Mutating a minibinder against a bacterial lysozyme

The target is a bacterial lysozyme: MIKTFLAALSLWNAPAAPCDGDCKVTPAGIALIKHFEGYSPYPYRDAAGHWTIGYGHLMQKGGAYDEPLVGEAAQKLLEQDVASHARQADRLVRVPLWPLQFDAVASWTFNLGPGALQNSTMLKRINAGAHAEVPVQMKRWNKAGGRVLPGLVRRREAEAGFYQKARP

The starting binder is: MSDLEKALEFLINLLAKSKNGEIKNLSEDKQKELLKLLKEFAKEQGDDFDEKKVKIAKITLTGNKVTIYFKNGKIIRFRFKVDPPD

Predicted structure:
């Protein structure tokens, strides 16, 4: 009786398990995205002409931040945007992922979009369970205008590192 | 190619060579060329600037996002489209 009860309690404290559907980005994944997206407390236009604020948030027409977007409000908006992109990635991933693996995929998808994920060799390797191949597939996405960009190399390496550091 | 497309190509070529993703010492001639290419984009954002008077403080690259910081405190920011690999 007591040994069985203690075994049940130790299962409640077991190491993190992979998620399979309804995956969520961890605080470490949020920090990863936050690091590479940059930040603005004031509205600015991006090159496509869209009003943007915070950590890359596309402002809706009629929505306004007349005051600086700072602190907890900026963090909350980022978390909402990340959750939206993460839901799209989660719908496309059909195998269990460790939390840091999902964080890597979510950060990658936040940068490149769910369409890029859907059409990628990376997703095919993930869904085949070929996890060892995924870091190299992530890192292939490092060019703009035919040129390798150092900023993309750094981001892809960080995302690949998250994927590799997850339990096998 | 549009002036914005030329500006983006100019920035890609410049920043692809950078070690730390930052450019602080852009020559007067390159600065003038870049600002001339950005004039219509800035005008569309409601900014009208004299490219002969406005000075760039620095240019940074974070991931695929470039930010141009002006000495007057304004910024212009671009997100480069990442090329799908083959």
């Amino acid at each position: 009786m007591i040994k069985t009860f203690l075994a049940a309690l130790s299962l409640w404290n077991a190491p993190a398990a992979p998620c399979d559907g309804d995956c969520k980005v961890t605080p470490a994944g949020i920090a990863l995205i936050k690091h590479f997206e940059g930040y603005s407390p004031y509205p600015y236009r991006d090159a496509a002409g869209h009003w943007t604020i915070g950590y890359g948030h596309l402002m809706q027409k009629g929505g306004a931040y007349d005051e600086p977007l700072v602190g907890e409000a900026a963090q909350k908006l980022l978390e909402q945007d990340v959750a939206s992109h993460a839901r799209q990635a989660d719908r496309l991933v059909r195998v269990p992922l460790w939390p840091l693996q999902f964080d890597a995929v979510a950060s990658w998808t936040f940068n490149l979009g769910p369409g890029a994920l859907q059409n990628s060799t990376m997703l095919k390797r993930i869904n085949a369970g070929a996890h060892a191949e995924v870091p190299v597939q992530m890192k292939r996405w490092n060019k703009a205008g035919g040129r390798v960009l150092p900023g993309l190399v750094r981001r892809r390496e960080a995302e690949a590192g998250f994927y590799q550091k997850a339990r096998p | 190619m549009s002036d914005l497309e030329k500006a983006l190509e100019f920035l890609i070529n410049l920043l692809a060579k950078s070690k730390n993703g930052e450019i602080k010492n852009l020559s007067e001639d390159k600065q003038k060329e870049l600002l001339k290419l950005l004039k219509e984009f800035a005008k569309e954002q409601g900014d009208d600037f004299d490219e002969k008077k406005v000075k760039i403080a620095k240019i940074t690259l974070t991931g695929n996002k470039v930010t141009i910081y002006f000495k007057n405190g304004k910024i212009i920011r671009f997100r480069f489209k990442v090329d799908p690999p083959d």

Every structure and outcome here is a computer prediction, with nothing measured in a laboratory.

1. Is a binder carrying p.Ala16Ser, p.Thr62Ile, p.Pro84Glu and p.Pro85Ala a weaker or stronger partner for the target? Stronger, the prediction says, and it becomes the baseline for further mutation. In the binder's tail, Ala85 adds a backbone hydrogen bond to target Arg140, perhaps because removing proline frees the backbone. Binder Glu84 and Ile62 rest against target Trp141 and Phe36 respectively, as their predecessors do, and binder Ser16 stays peripheral. No single mutation can take the credit.

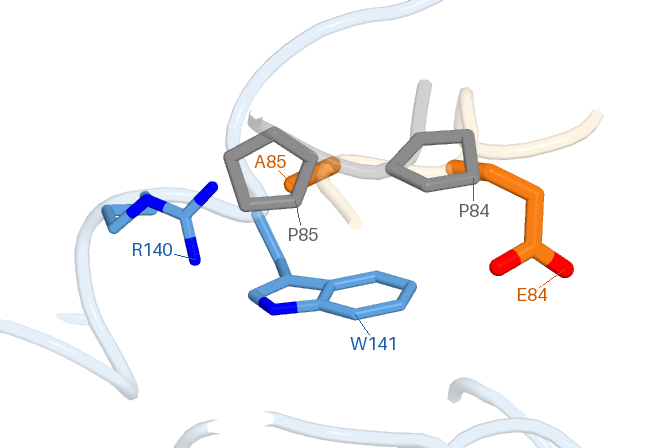
The p.Pro85Ala and p.Pro84Glu sites lie beside target Arg140 and Trp141, with old side chains gray, new ones orange and target residues blue. Only one of the repeated predictions is pictured each time, with dashes for its possible hydrogen bonds; some don't hold up in repeat predictions, and the text doesn't count them.

2. Does the variant with p.Leu15Val, p.Ser16Asp, p.Arg77Tyr and p.Ala85Arg show enhanced affinity over the baseline? No, predicted affinity is greatly diminished, and the baseline stays. Binder Arg85 brings positive charge near target Arg140 and Lys143, and binder Tyr77 lacks arginine's hydrogen bond to the backbone of target Tyr39. Repulsion is a plausible cause, though it is not isolated.

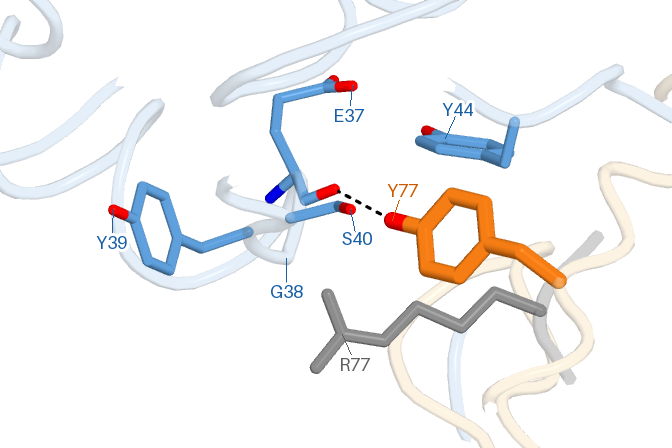
The p.Arg77Tyr site is shown with target Tyr39, Ser40 and Tyr44.

3. How would you describe the impact of p.Gly21Ile, p.Phe41Tyr, p.Ile62Thr and p.Asp83Glu on binding? Negative, as modelled, so all are dropped. Binder Ile21 now lies against target Arg154, and binder Tyr41 hydrogen-bonds to the backbone of target Asp46. However, binder Glu44 loses its salt bridge to target Arg45, and binder Ala85 leaves target Trp141. These losses may outweigh the gains.

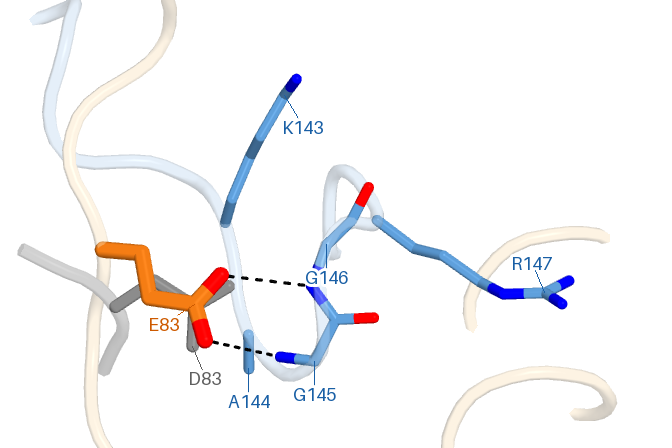
The p.Asp83Glu site appears with target Lys143 through Arg147.

4. Does p.Arg77Tyr alone leave binding increased, decreased or unchanged? About unchanged in the prediction, so arginine stays. On the binder's third strand, tyrosine still covers target Ser40 and Tyr44 but gives up the hydrogen bond to target Tyr39. A new salt bridge from binder Arg79 to target Glu37 may offset those lost elsewhere.

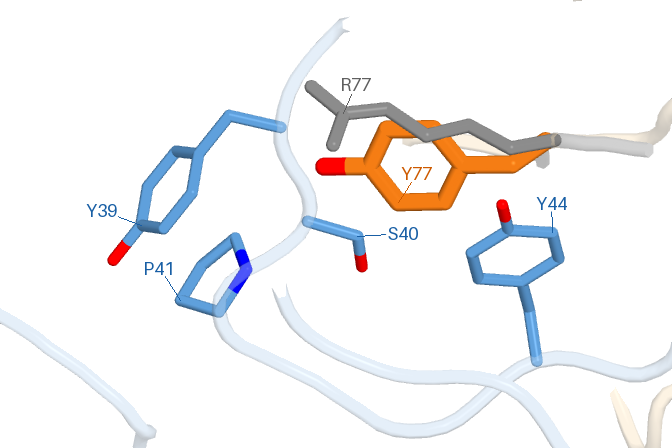
Target Tyr39, Ser40, Pro41 and Tyr44 are drawn around p.Arg77Tyr.

5. Does the variant with p.Leu61Arg, p.Arg79Glu, p.Phe80Ala and p.Asp86Lys lose affinity? Yes, computed affinity falls, and the baseline stands. Binder positions 61 and 80 lose their hydrophobic contact with target Leu149, and binder position 79 leaves target Asp46. In the binder's tail, Lys86 cannot replace aspartate's salt bridge to target Arg140. Any of these could contribute.

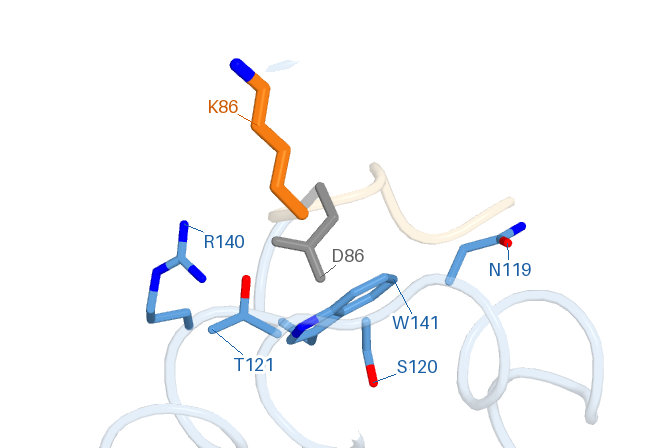
The p.Asp86Lys site is shown with target Thr121, Arg140 and Trp141.

6. True or false: with p.Phe41Tyr, the binder no longer binds as well as the baseline? False; it is predicted to bind better and becomes the baseline. The ring, on the binder's second helix, still leans on target Arg45 and now also hydrogen-bonds to that residue's backbone. The added hydroxyl probably explains the gain, which the other mutations in step 3 may mask.

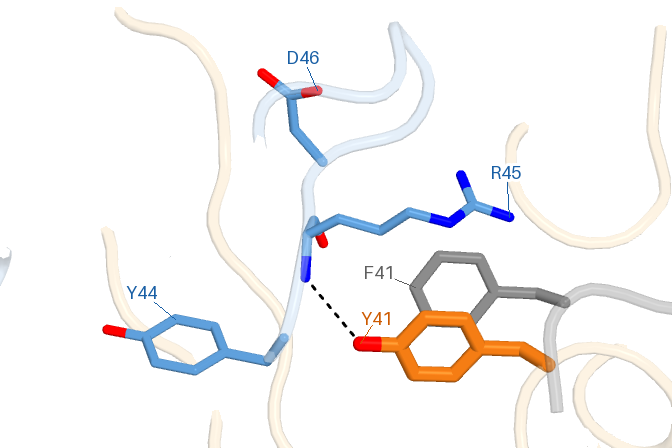
The p.Phe41Tyr site appears with target Tyr44, Arg45 and Asp46.

7. Is the p.Asp83Glu variant a weaker or stronger partner? Far weaker, by prediction, so aspartate stays. Either residue in the binder's tail contacts target Lys143 through Gly146, and glutamate adds a backbone hydrogen bond to target Asn142, so local contacts do not explain the drop. The longer side chain may nudge the binder, whose Tyr41 packing and Glu44 salt bridge with target Arg45 both disappear.

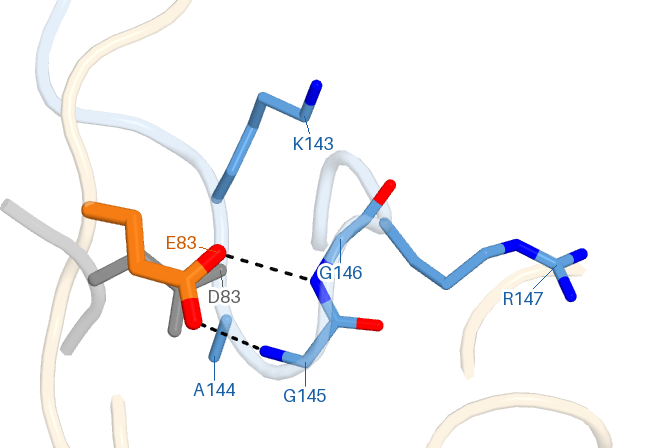
Target Lys143 through Arg147 are drawn around p.Asp83Glu.

8. Do p.Asn13Lys and p.Glu84Pro together enhance affinity? No, modelled affinity is sharply diminished, and neither is kept. On the binder's first helix, Lys13 loses asparagine's hydrogen bond to target Arg147. Binder Pro84 sits against target Arg140 as well as Trp141, but the whole binder shifts and its Tyr41 leaves target Arg45. Either mutation, or both, could be responsible.

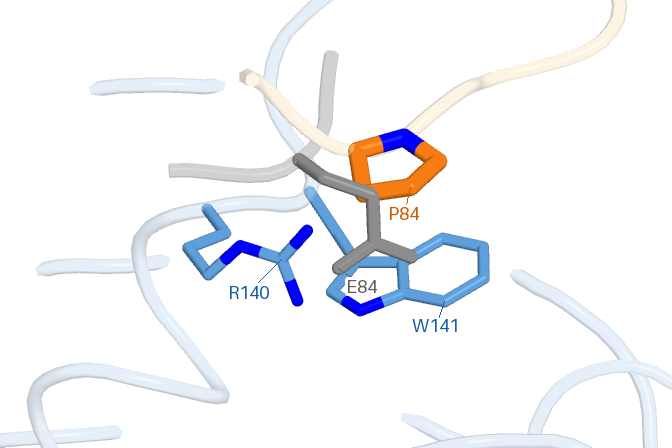
The p.Glu84Pro site is shown with target Arg140 and Trp141, the old binder overlaid on the new pose.

9. What is the likely impact of p.Lys65Gln and p.Thr67Ser on binding? Positive, as computed, and both join the baseline. On the binder's second strand, Lys65 pairs with target Glu37 but also sits near the like charge of target Arg155. Neutral glutamine gives up both interactions, hydrogen-bonds to target Tyr44 and touches target Gly38. That trade may help, although binder position 67, with no lasting target contact before or after, could act indirectly.

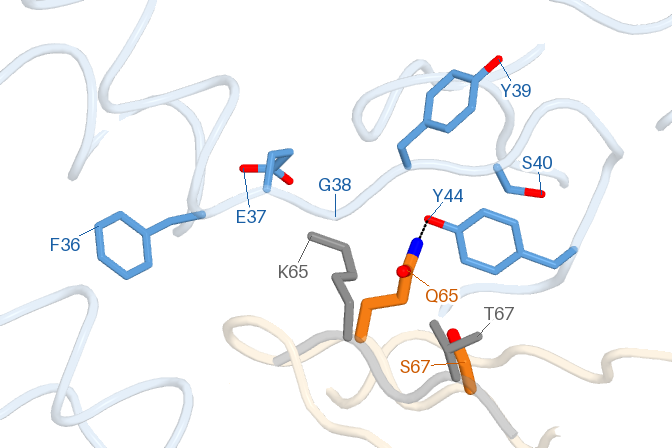
The p.Lys65Gln and p.Thr67Ser sites appear with target Glu37, Gly38 and Tyr44.

10. On this baseline, would you classify binding with p.Arg77Tyr as increased, decreased or unchanged? Decreased, according to the prediction, so arginine remains. Tyrosine preserves the packing against target Ser40 and Tyr44 but loses the hydrogen bond to target Ser40 that arises in step 9. This may be why a mutation tolerated in step 4 now has a cost.

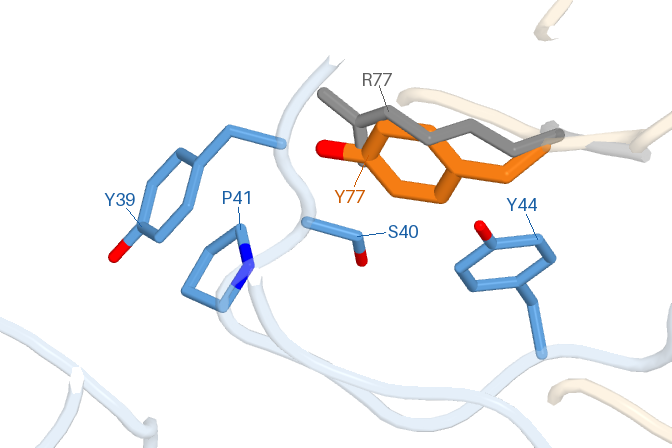
The p.Arg77Tyr site is shown with target Ser40 and Tyr44.

11. Does the p.Lys19Glu variant lose affinity? No, predicted affinity is roughly preserved, though the mutation is not adopted. Neither residue at this binder loop position holds a contact with the target, which probably explains why reversing the charge matters little.

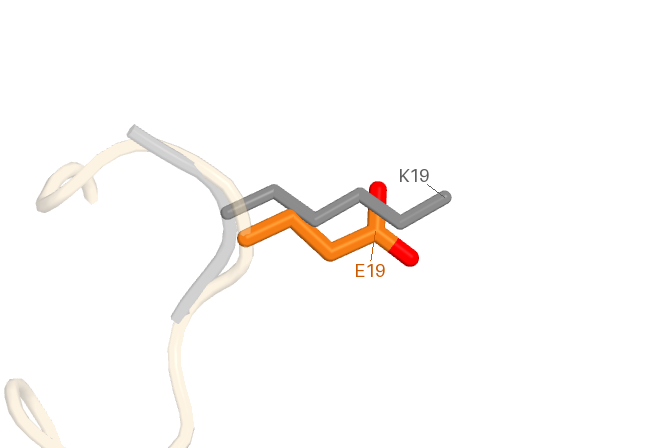
The p.Lys19Glu site has no target residue close enough to draw.

12. True or false: combining p.Lys19Glu with p.Arg77Tyr makes the binder a poorer partner than the baseline? True, it is expected to bind much less well, and the pair is discarded. Binder Tyr77 again lacks the hydrogen bond to target Ser40. Binder Glu19 makes no stable contact, but its neighbor Asn20 loses a backbone hydrogen bond to target Arg154. A mutation that is harmless alone seems to worsen another's effect.

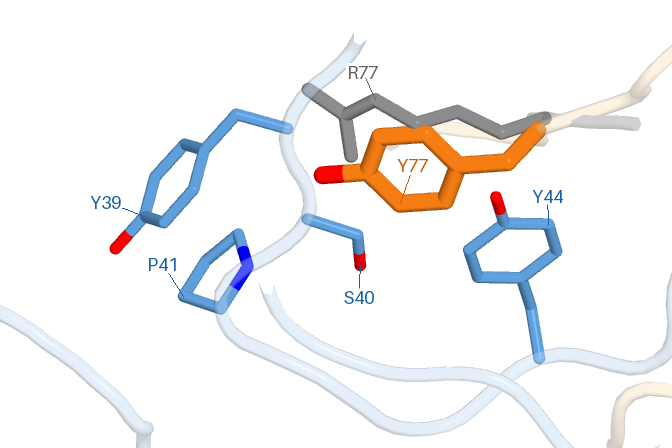
Target Tyr39, Ser40 and Tyr44 are drawn around p.Arg77Tyr.

13. Do p.Lys19Glu and p.Asp83Glu make a weaker or stronger partner? Much weaker, as modelled, so the baseline holds. Binder Glu83 retains aspartate's contacts, while binder Asn20 and Glu44 lose their respective links to target Arg154 and Arg45. Step 7 suggests that p.Asp83Glu could suffice for the drop.

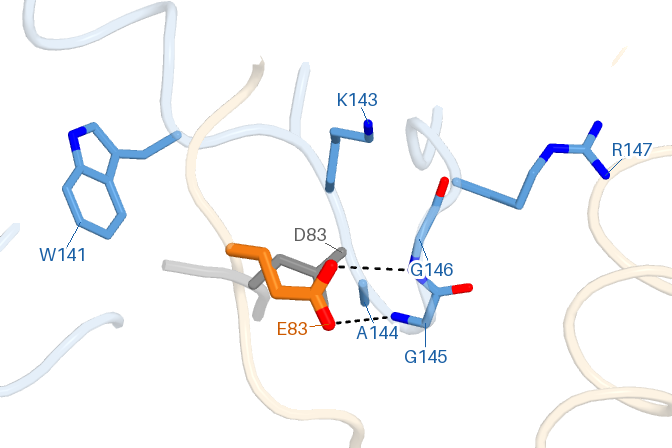
The p.Asp83Glu site appears with target Trp141 and Lys143 through Arg147.

14. Does p.Asp83Glu alone enhance affinity over this baseline? No, computed affinity is again greatly diminished, and the mutation is dropped. Local contacts persist, but binder Ile12, Asn13 and Asn20 lose interactions with target Ala144, Arg147 and Arg154 respectively. Fitting in one extra methylene group may disturb distant parts of the interface.

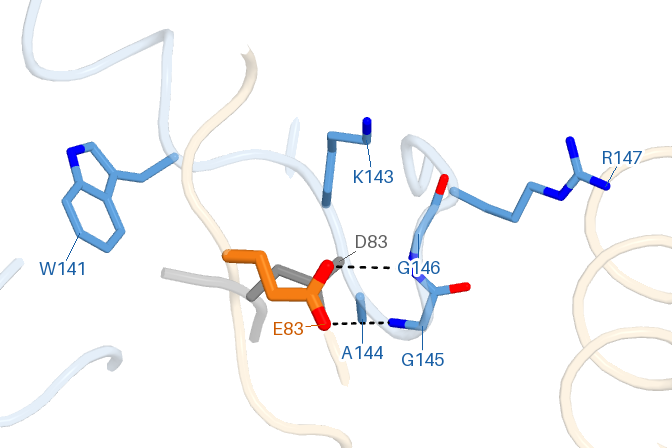
Target Trp141 and Lys143 through Arg147 are drawn around p.Asp83Glu.

15. How would you describe the impact of p.Asn64Ser on binding? Negative, the prediction suggests, so asparagine stays. In its binder loop, Asn64 hydrogen-bonds to target Asn111 and nestles against target Leu152. Serine only grazes them, presumably because it is too short, and binder Gly63 loses its backbone hydrogen bond with target Leu152.

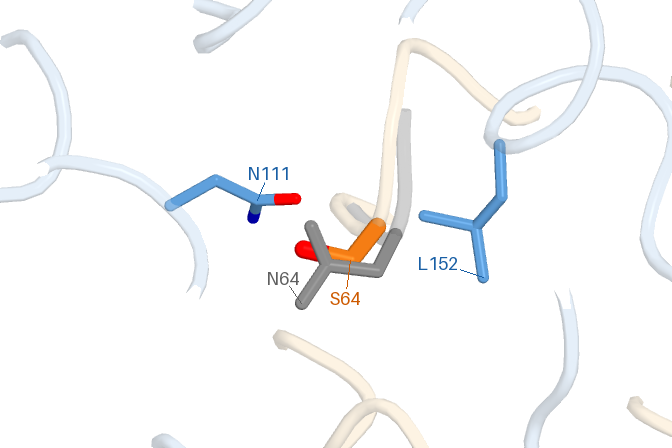
The p.Asn64Ser site is shown with target Asn111 and Leu152.

16. Is binding increased, decreased or unchanged by p.Glu28Lys? Essentially unchanged, as computed, and the baseline is retained. This position on the binder's second helix has no lasting target contact with either charge, consistent with the lack of effect.

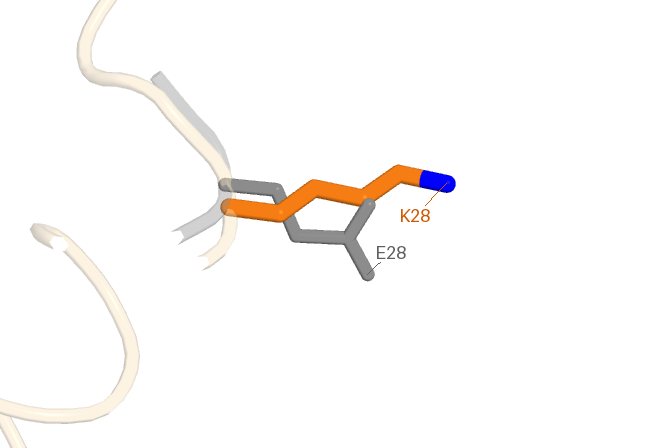
The p.Glu28Lys site appears with no target residue near enough to show.

17. Does the variant with p.Tyr41Phe, p.Leu61Asn, p.Arg79Glu and p.Phe80Glu lose affinity? Yes, predicted affinity declines, and none is kept. Binder Phe41 lets go of target Arg45, and polar residues at binder positions 61 and 80 abandon target Leu149. Binder Glu79 lacks arginine's bonds to target Glu37 and Tyr44. A new salt bridge from binder Glu80 to target Arg147 apparently cannot compensate, though the individual effects are unresolved.

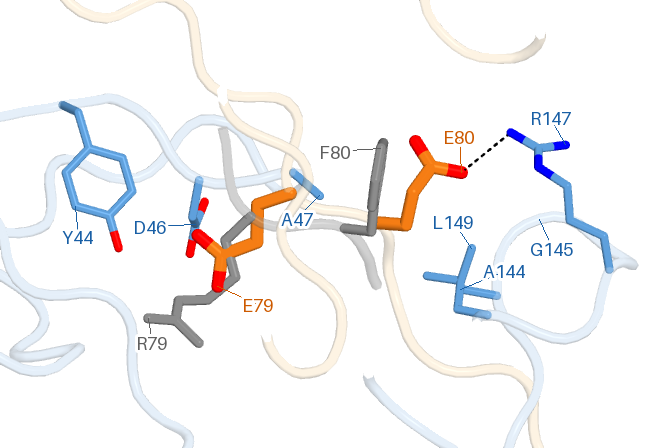
The p.Arg79Glu and p.Phe80Glu sites appear with target Tyr44, Asp46, Arg147 and Leu149.

The best design comes from step 9 and is predicted to bind far better than the start. It carries p.Ala16Ser, p.Phe41Tyr, p.Thr62Ile, p.Lys65Gln, p.Thr67Ser, p.Pro84Glu and p.Pro85Ala.

Its sequence is: MSDLEKALEFLINLLSKSKNGEIKNLSEDKQKELLKLLKEYAKEQGDDFDEKKVKIAKITLIGNQVSIYFKNGKIIRFRFKVDEAD

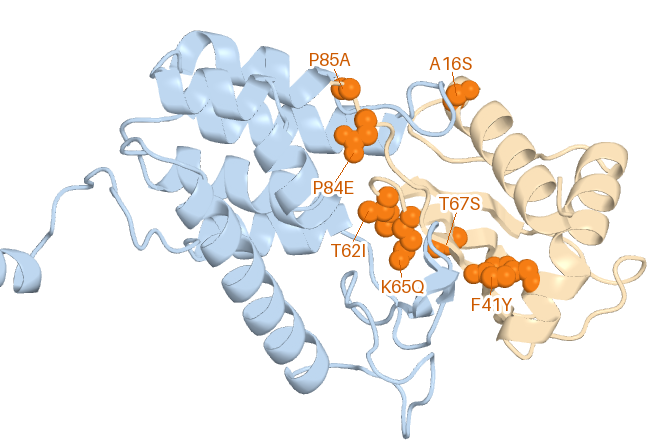
The final complex shows the target in pale blue and the binder in pale orange, with side chains that differ from the start as orange spheres.

Against this target, the predictions favor hydrogen-bonding side chains with a particular reach. Single mutations support binder Tyr41 at target Arg45, binder Asn64 at target Asn111, binder Arg77 at target Ser40 once Gln65 and Ser67 are in the binder, and especially the short binder Asp83 at the target's Lys143 to Gly146 loop.

Less certainly, grouped mutations favor a binder with hydrophobic Leu61 and Phe80, neutral polar Asn13 and Gln65, positive Arg79, negative Asp86, and Glu84 and Ala85 in place of prolines. The predictions argue against lengthening binder residue 83, shortening binder residue 64, placing positive charge near target Arg140, or stripping hydrophobic cover from target Leu149. Reversing a charge away from the interface brings no predicted gain.